The target surface under this binder is a mixed patch. A short helix runs across it, strand residues form a greasy hollow beside that helix, and proline-bearing loops frame the edge. Most of the patch is nonpolar, but there are charged side chains on the helix and in a neighboring loop. The target is the nonstructural protein from Microviridae sp., and the sequence shown may be one domain of it. The binder is a small helical protein of 81 residues. The structures here are computed models, and whether each mutation helps or hurts binding is likewise a computed prediction that no experiment has checked.

Target sequence: MKTILCSIFDIKSGVYTAPSAFMNDATAIRSATILRADPASPMYAHPEDYVLYKIGEFENTDCSITMETPPIPLGKFIEFKVPAAPTAVDPKNENDPRLEEAKS

Starting binder sequence: MSLSKEQKEELREDKDKYEKFLSALKNGDAGEVFTDEQIREYTNEAYQIYNMGGGSKEDFTDDRLINLLEIHIAVIKEELQ

A model of the two together, with the target as the first chain:
């Protein structure tokens, strides 16, 4: 079975996240959309600073990786459509566990 | 592209699955409703999203899991509309 490998590029820090595996592009974009909709995530506060990239494919039957050269941008986080009106959490733009506890 | 009937049915199945899991977590009876393997799978799916956004394992609480499930369900509902 093949999965796609994706990484998030942070424009401000100039680094890519460790890769994550997804069934397909649509699943990766849904996961990114969840992050953009999460008030505790930096992608909620600054969606213009993060880009989702497809960087390759992984085949689990032989542990092979095929690289995308160059990486394919799946979109900036600001381009991902979020549900109307997230829960009432202060969007402080960081992954702050303190804020998550306070909202419950 | 517009969603096919089959794609919408898959989204409804995912939504129903996550709604049942969310309800079981809030009621404290997830271990009675789901197998240990199912609980691990659904929790790990949420953790992967959380970790992709820069969250650490030490800070991944039940409240974060619940919040991510609520957002996931809302995202699916928007896709179905």

In the starting model, the binder's helix 3 places Ile49 against the target's Ser31, Ile34 and Leu35, while Met52 reaches the hollow lined by Ile8, Phe22, Ser31 and Leu35. Helix 4 lays Ile71, His72 and Val75 along the target helix, with Ala74, Val75 and Glu78 meeting the target's Pro83. Charge pairs sit around this core: the binder's Asp14 and Glu79 with the target's Arg30, and the binder's Arg64 with the target's Asp38. Each round changes the parent sequence, meaning the best-ranked design so far.

## Round 1: p.Leu68Ala/p.Ile76Phe/p.Glu79Asp

The triple mutation p.Leu68Ala/p.Ile76Phe/p.Glu79Asp is predicted to be tolerated, with no clear change in binding, and the parent sequence stays as it is. All three positions lie on helix 4. Leu68 only grazes the target's Ile34 and Asp38, and Ala68 loses even that. Phe76 now rests on the target's Arg30, and Asp79 keeps the salt bridge to the same arginine. The binder shifts, and its Arg64 loses its salt bridge to the target's Asp38. Gains and losses may offset each other here.

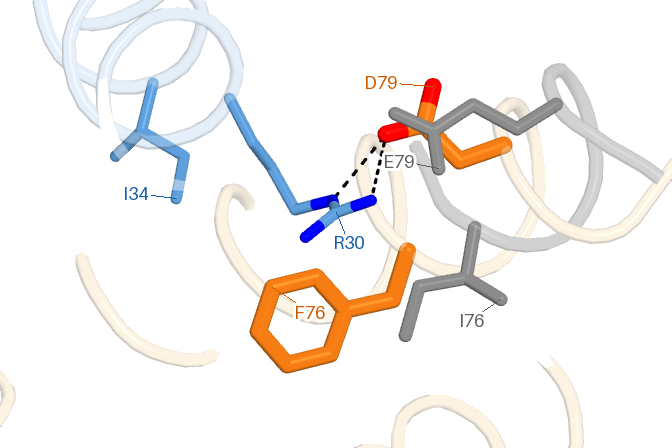
Close-up of p.Glu79Asp and p.Ile76Phe with the target's Arg30 and Ile34; old side chains are gray, new ones orange and target residues blue. Only one of the repeated predictions is pictured each time, with dashes for its possible hydrogen bonds; only those that persist from model to model count as bonds in the text.

## Round 2: p.Asn67Lys

On helix 4, p.Asn67Lys leaves predicted binding about where it was, so the parent sequence is kept. Neither Asn67 nor Lys67 holds a lasting contact with the target, although the modelled pose moves somewhat. A side chain that meets nothing on the target before or after the change probably has little direct influence on binding.

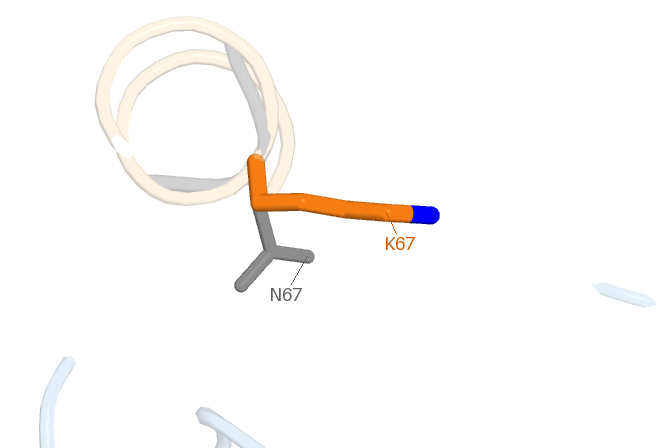
Close-up of p.Asn67Lys, with the old binder laid onto the new pose and no target residue near enough to be drawn.

## Round 3: p.Asp14Tyr/p.Ile71Val/p.Glu79Ile

Together, p.Asp14Tyr/p.Ile71Val/p.Glu79Ile make a poorer predicted binder, and the parent sequence is retained. Asp14 on helix 1 and Glu79 on helix 4 both form salt bridges with the target's Arg30. Their replacements, Tyr14 and Ile79, still touch that arginine but cannot pair with its charge. Val71, smaller than isoleucine, keeps the target's Ile34 and Ala37 but loses Asp38. Removing both acidic partners of Arg30 at once is a plausible cause, though the round cannot separate the three mutations.

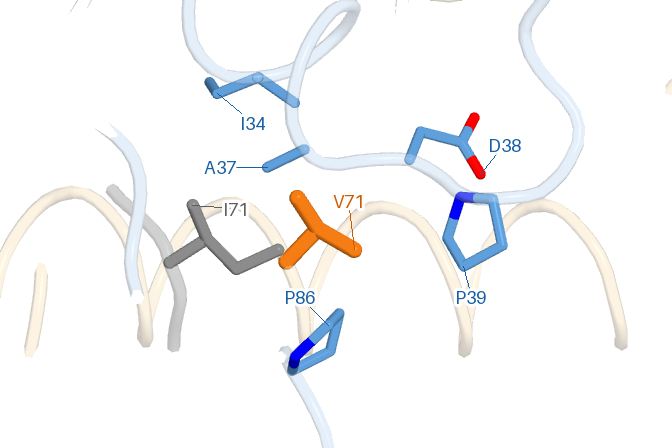
Close-up of p.Ile71Val with the target's Ile34, Ala37, Asp38, Pro39 and Pro86.

## Round 4: p.Leu68Arg

The calculation disfavors p.Leu68Arg, and the parent sequence carries on. The outcome is less obvious than the contacts suggest, because Arg68 gains a salt bridge to the target's Asp38 and lies against Ile34, where Leu68 had made only slight contact. At the same time, the binder's Arg64 lets go of Asp38. The new arginine may therefore replace an existing charge pair rather than add one. That accounts for the lack of a gain, but not for the predicted loss.

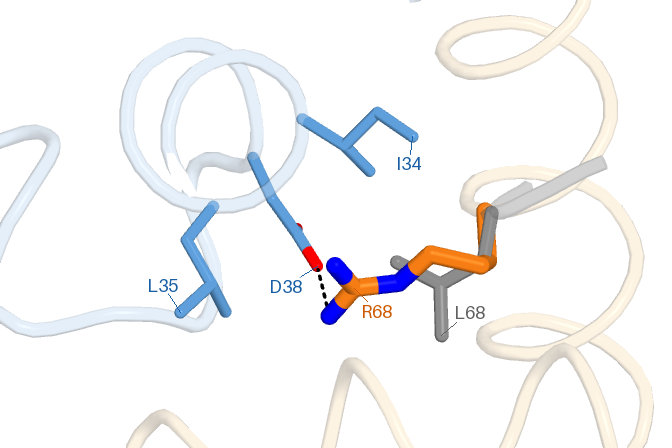
Close-up of p.Leu68Arg with the target's Ile34, Leu35 and Asp38.

## Round 5: p.Leu11Val/p.Arg64Met/p.Glu78Asp

With p.Leu11Val/p.Arg64Met/p.Glu78Asp, predicted binding shows no clear change, and the parent sequence remains in place. Val11 on helix 1 brushes the target's Arg30 just as Leu11 does. On helix 4, Met64 has no charge and gives up the salt bridge to the target's Asp38, while the shorter Asp78 only skims Lys81 and Pro83. Met52 and Ile76 pick up new contacts with the target's Ala32 and Arg30, which may compensate. The Arg64 salt bridge does not look decisive in this combination.

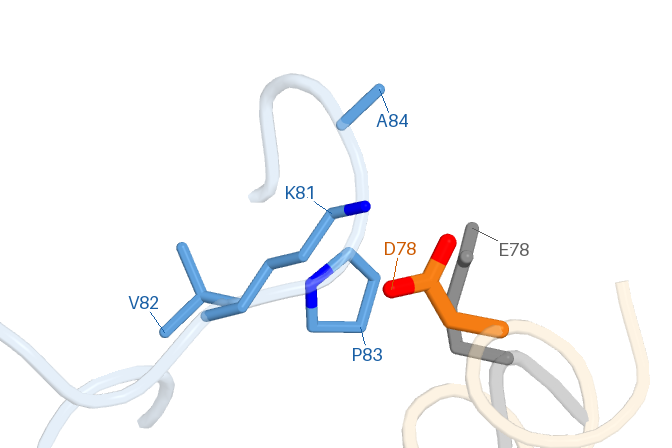
Close-up of p.Glu78Asp with the target's Lys81, Val82, Pro83 and Ala84.

## Round 6: p.Asp59Gln

In a binder loop, p.Asp59Gln is predicted to be neutral, so the parent sequence does not change. Asp59 has no steady contact with the target, and Gln59 finds none either. Swapping a charged side chain for an uncharged polar one seems to matter little at a position this remote from the interface.

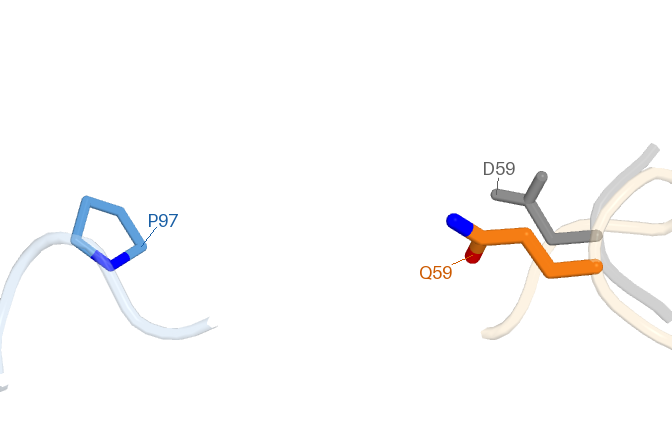
Close-up of p.Asp59Gln with the target's Pro97.

## Round 7: p.Ile71Leu

For p.Ile71Leu, the calculation sees no meaningful difference, and the parent sequence is kept. Ile71 sits on helix 4 against the target's Ile34, Ala37 and Asp38. Leu71 covers the same three residues and also reaches Val89. The two side chains are similar in size and equally nonpolar, which likely explains why the swap is accepted.

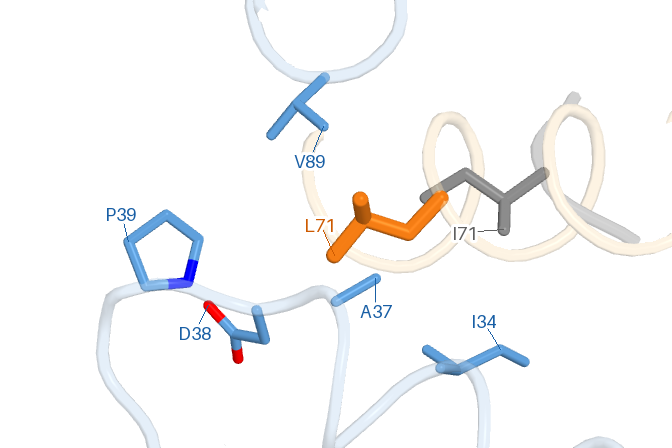
Close-up of p.Ile71Leu with the target's Ile34, Ala37, Asp38, Pro39 and Val89.

## Round 8: p.Glu78Gln

Near the end of helix 4, p.Glu78Gln is predicted to strengthen binding, and it joins the parent sequence. Glu78 rests on the target's Pro83. Gln78 instead makes a side-chain hydrogen bond to the backbone of Lys81, and Met52 also gains contact with the target's Ser20. This is a single mutation, so the predicted gain belongs to it. An uncharged amide that can hydrogen-bond to exposed backbone probably suits this loop better than a carboxylate resting on proline.

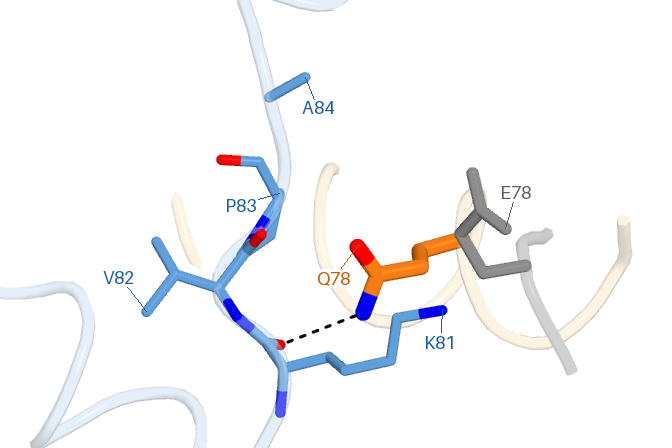
Close-up of p.Glu78Gln with the target's Lys81, Val82, Pro83 and Ala84.

## Round 9: p.Ile73Asp

On helix 4, p.Ile73Asp is predicted to weaken binding, and the parent sequence with Gln78 stands. Neither Ile73 nor Asp73 holds a steady contact with the target, so the interface offers no explanation. One possibility is that the nonpolar side chain supports the binder's own packing, which a negative charge would disturb.

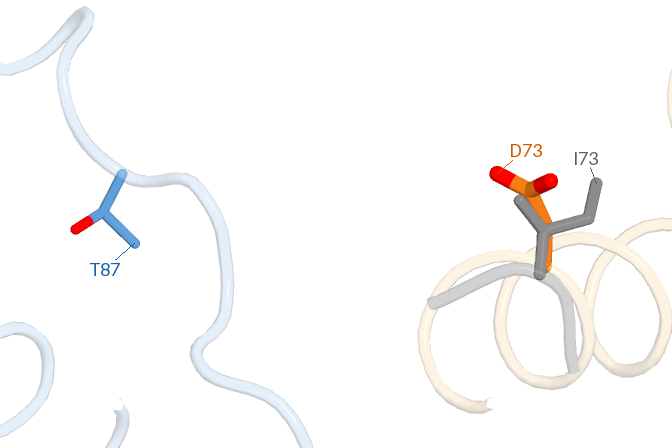
Close-up of p.Ile73Asp with the target's Thr87.

## Round 10: p.Ala46Thr/p.Met52Leu/p.Asn67Lys

The combination p.Ala46Thr/p.Met52Leu/p.Asn67Lys is a better predicted binder, and all three mutations enter the parent sequence. Position 46 on helix 3 touches nothing on the target in either form. Leu52 fills the hollow more broadly than Met52, meeting Cys6, Ser7, Ile8, Ser20, Phe22, Leu35 and Leu52 of the target, and its backbone hydrogen-bonds to Thr17 and Ser20. Nearby, Gln48 and Asn51 gain hydrogen bonds to the target's Ser20, Ala21 and Pro19. Lys67 gives up the hydrogen bond that Asn67 makes to Asp38 in this parent.

The fuller greasy contact around Leu52 is a likely contributor, but the shares of the three mutations remain unknown.

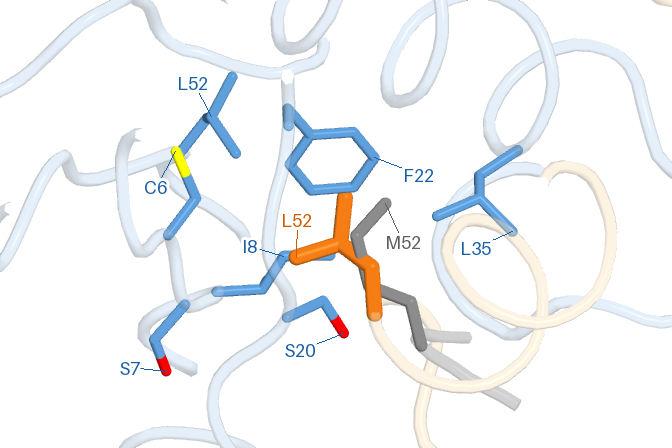
Close-up of p.Met52Leu with the target's Cys6, Ser7, Ile8, Ser20, Phe22, Leu35 and Leu52.

## Round 11: p.Leu52Phe

Placing an aromatic ring in the hollow, p.Leu52Phe gives no clear predicted change, so Leu52 stays in the parent sequence. Phe52 still touches most of the same nonpolar surface but loses the target's Leu35, along with the backbone hydrogen bonds to Thr17 and Ser20. The neighboring hydrogen bonds from Gln48 and Asn51 also disappear. The hollow evidently accepts a larger nonpolar side chain, and its remaining greasy contact may offset the lost polar ones.

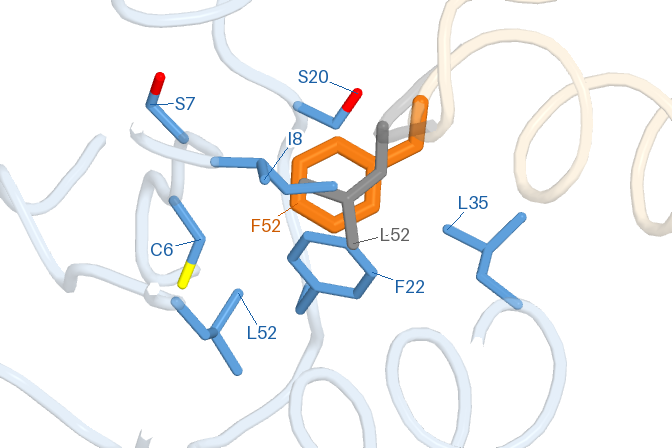
Close-up of p.Leu52Phe with the target's Cys6, Ser7, Ile8, Ser20, Phe22, Leu35 and Leu52.

## Round 12: p.Val75Tyr

In the middle of the helix 4 contact, p.Val75Tyr is predicted to be strongly damaging, and the parent sequence keeps its valine. Val75 touches the target's Arg30, Thr33, Ile34 and Pro83. Tyr75 keeps all of these except Ile34, but hydrogen bonds from Gln48 and Asn51, over on helix 3, are lost. The larger aromatic side chain is probably too bulky for this closely packed spot.

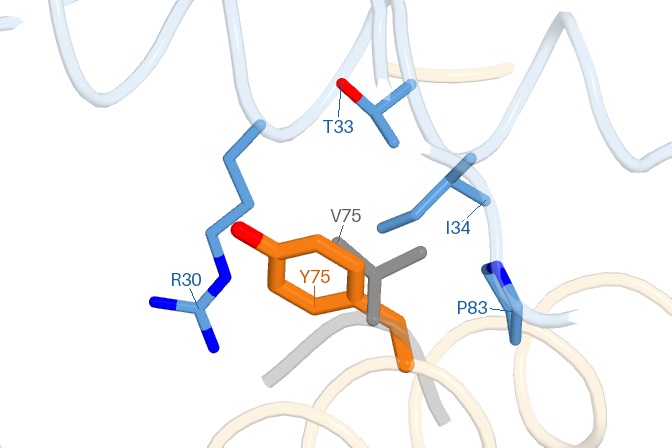
Close-up of p.Val75Tyr with the target's Arg30, Thr33, Ile34 and Pro83.

## Round 13: p.Val75Asp

At the same position, p.Val75Asp makes the modelled interface deteriorate severely, and the parent sequence again keeps Val75. The model does not settle on a dependable placement for this variant, so its new contacts cannot be read. What is lost is a small nonpolar side chain set among Thr33, Ile34 and Pro83 of the target. A negative charge is likely a poor substitute there, even with Arg30 close by.

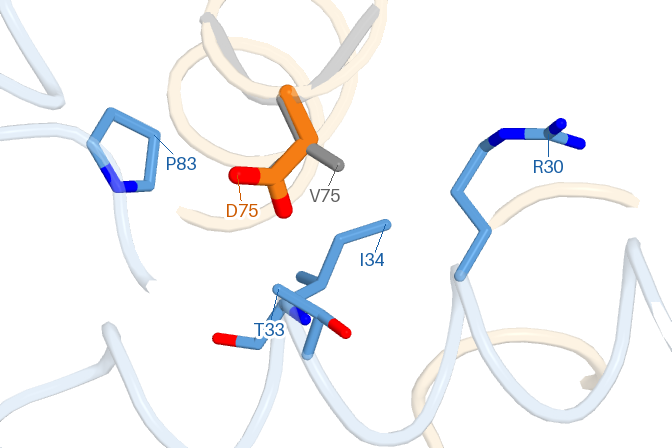
Close-up of p.Val75Asp, laid onto the earlier design's pose, with the target's Arg30, Thr33, Ile34 and Pro83.

## Round 14: p.Glu79Asn

Late in helix 4, p.Glu79Asn is predicted to be tolerated without clear gain or loss, and Glu79 remains in the parent sequence. Glu79 forms a salt bridge with the target's Arg30, whereas the uncharged Asn79 merely grazes it. In this model, however, the binder's Asp14 pairs with Arg30 and His72 hydrogen-bonds to it. Another acidic side chain nearby may be covering for the missing charge.

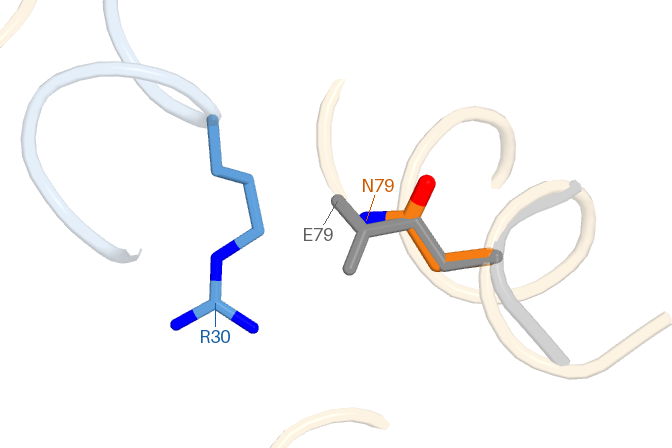
Close-up of p.Glu79Asn with the target's Arg30.

## Round 15: p.Glu70Gln

Also on helix 4, p.Glu70Gln makes no discernible difference to predicted binding, and the parent sequence is unchanged. Neither Glu70 nor Gln70 has a steady contact with the target. Removing a charge that pairs with nothing across the interface would be expected to have little effect.

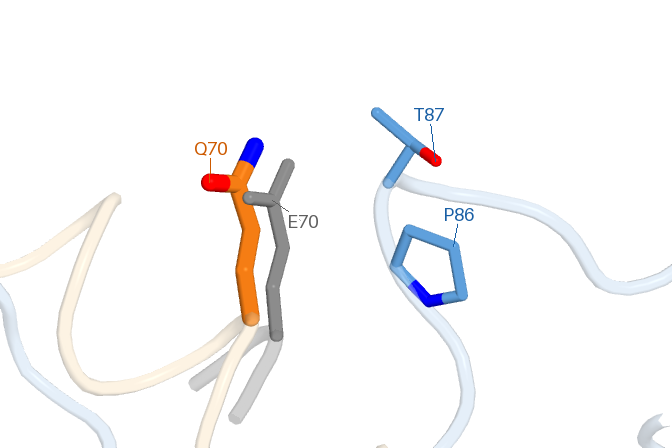
Close-up of p.Glu70Gln with the target's Pro86 and Thr87.

## Round 16: p.Gln48Met/p.Glu70Tyr/p.Gln78Trp

As a set, p.Gln48Met/p.Glu70Tyr/p.Gln78Trp leaves predicted binding roughly level, and the parent sequence is kept. Met48 retains its backbone hydrogen bond to the target's Ser20 but loses the side-chain one to the backbone of Ala21, adding greasy contact with Ser20. Tyr70 touches nothing steadily. Trp78 covers Lys81 and Pro83 yet gives up the hydrogen bond to the Lys81 backbone. Added nonpolar contact may roughly balance the lost hydrogen bonds.

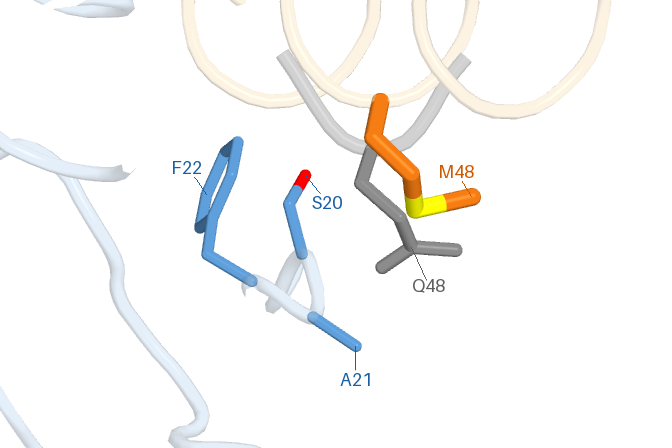
Close-up of p.Gln48Met with the target's Ser20, Ala21 and Phe22.

## The best design

The best-ranked design is the parent sequence that emerged from round 10. It carries p.Ala46Thr/p.Met52Leu/p.Asn67Lys/p.Glu78Gln relative to the start, and is predicted to bind far better than the starting design.

Best binder sequence: MSLSKEQKEELREDKDKYEKFLSALKNGDAGEVFTDEQIREYTNETYQIYNLGGGSKEDFTDDRLIKLLEIHIAVIKQELQ

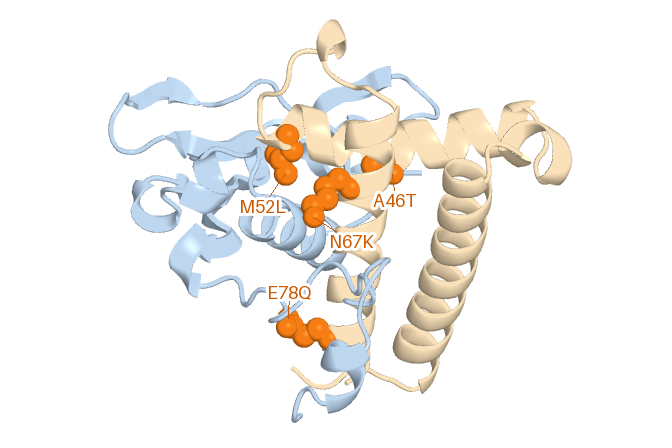
The whole final complex, with the target pale blue, the binder pale orange and the side chains that differ from the start shown as orange spheres.

## What this target wants from a binder

The predictions favor a nonpolar side chain at binder position 52, in the hollow formed by the target's Cys6, Ile8, Phe22 and Leu35. Leucine arrived there with other mutations, so its own share is uncertain, and phenylalanine does about as well. Beside it, Gln48 and Asn51 hydrogen-bond to the rim at Pro19, Ser20 and Ala21, though the calculation accepts variants that lose some of these bonds.

Along the target helix, position 75 is the most sensitive one tested. It favors a compact nonpolar residue such as valine, and both tyrosine and aspartate are strongly disfavored. Position 71 accepts isoleucine or leucine. Ile49 also lies on this helix but was never varied, so its importance is untested.

At position 78, glutamine is favored over glutamate, probably because it can reach the Lys81 backbone. Near the target's Arg30, the predictions favor keeping at least one acidic side chain, from position 14 or 79. Losing both coincided with a poorer result, although another mutation was present.

Two cautions remain. Arginine at position 68 is disfavored despite its salt bridge to Asp38, so an added charge pair does not guarantee a gain. Aspartate at position 73 is disfavored without touching the target, a reminder that residues outside the interface can matter too.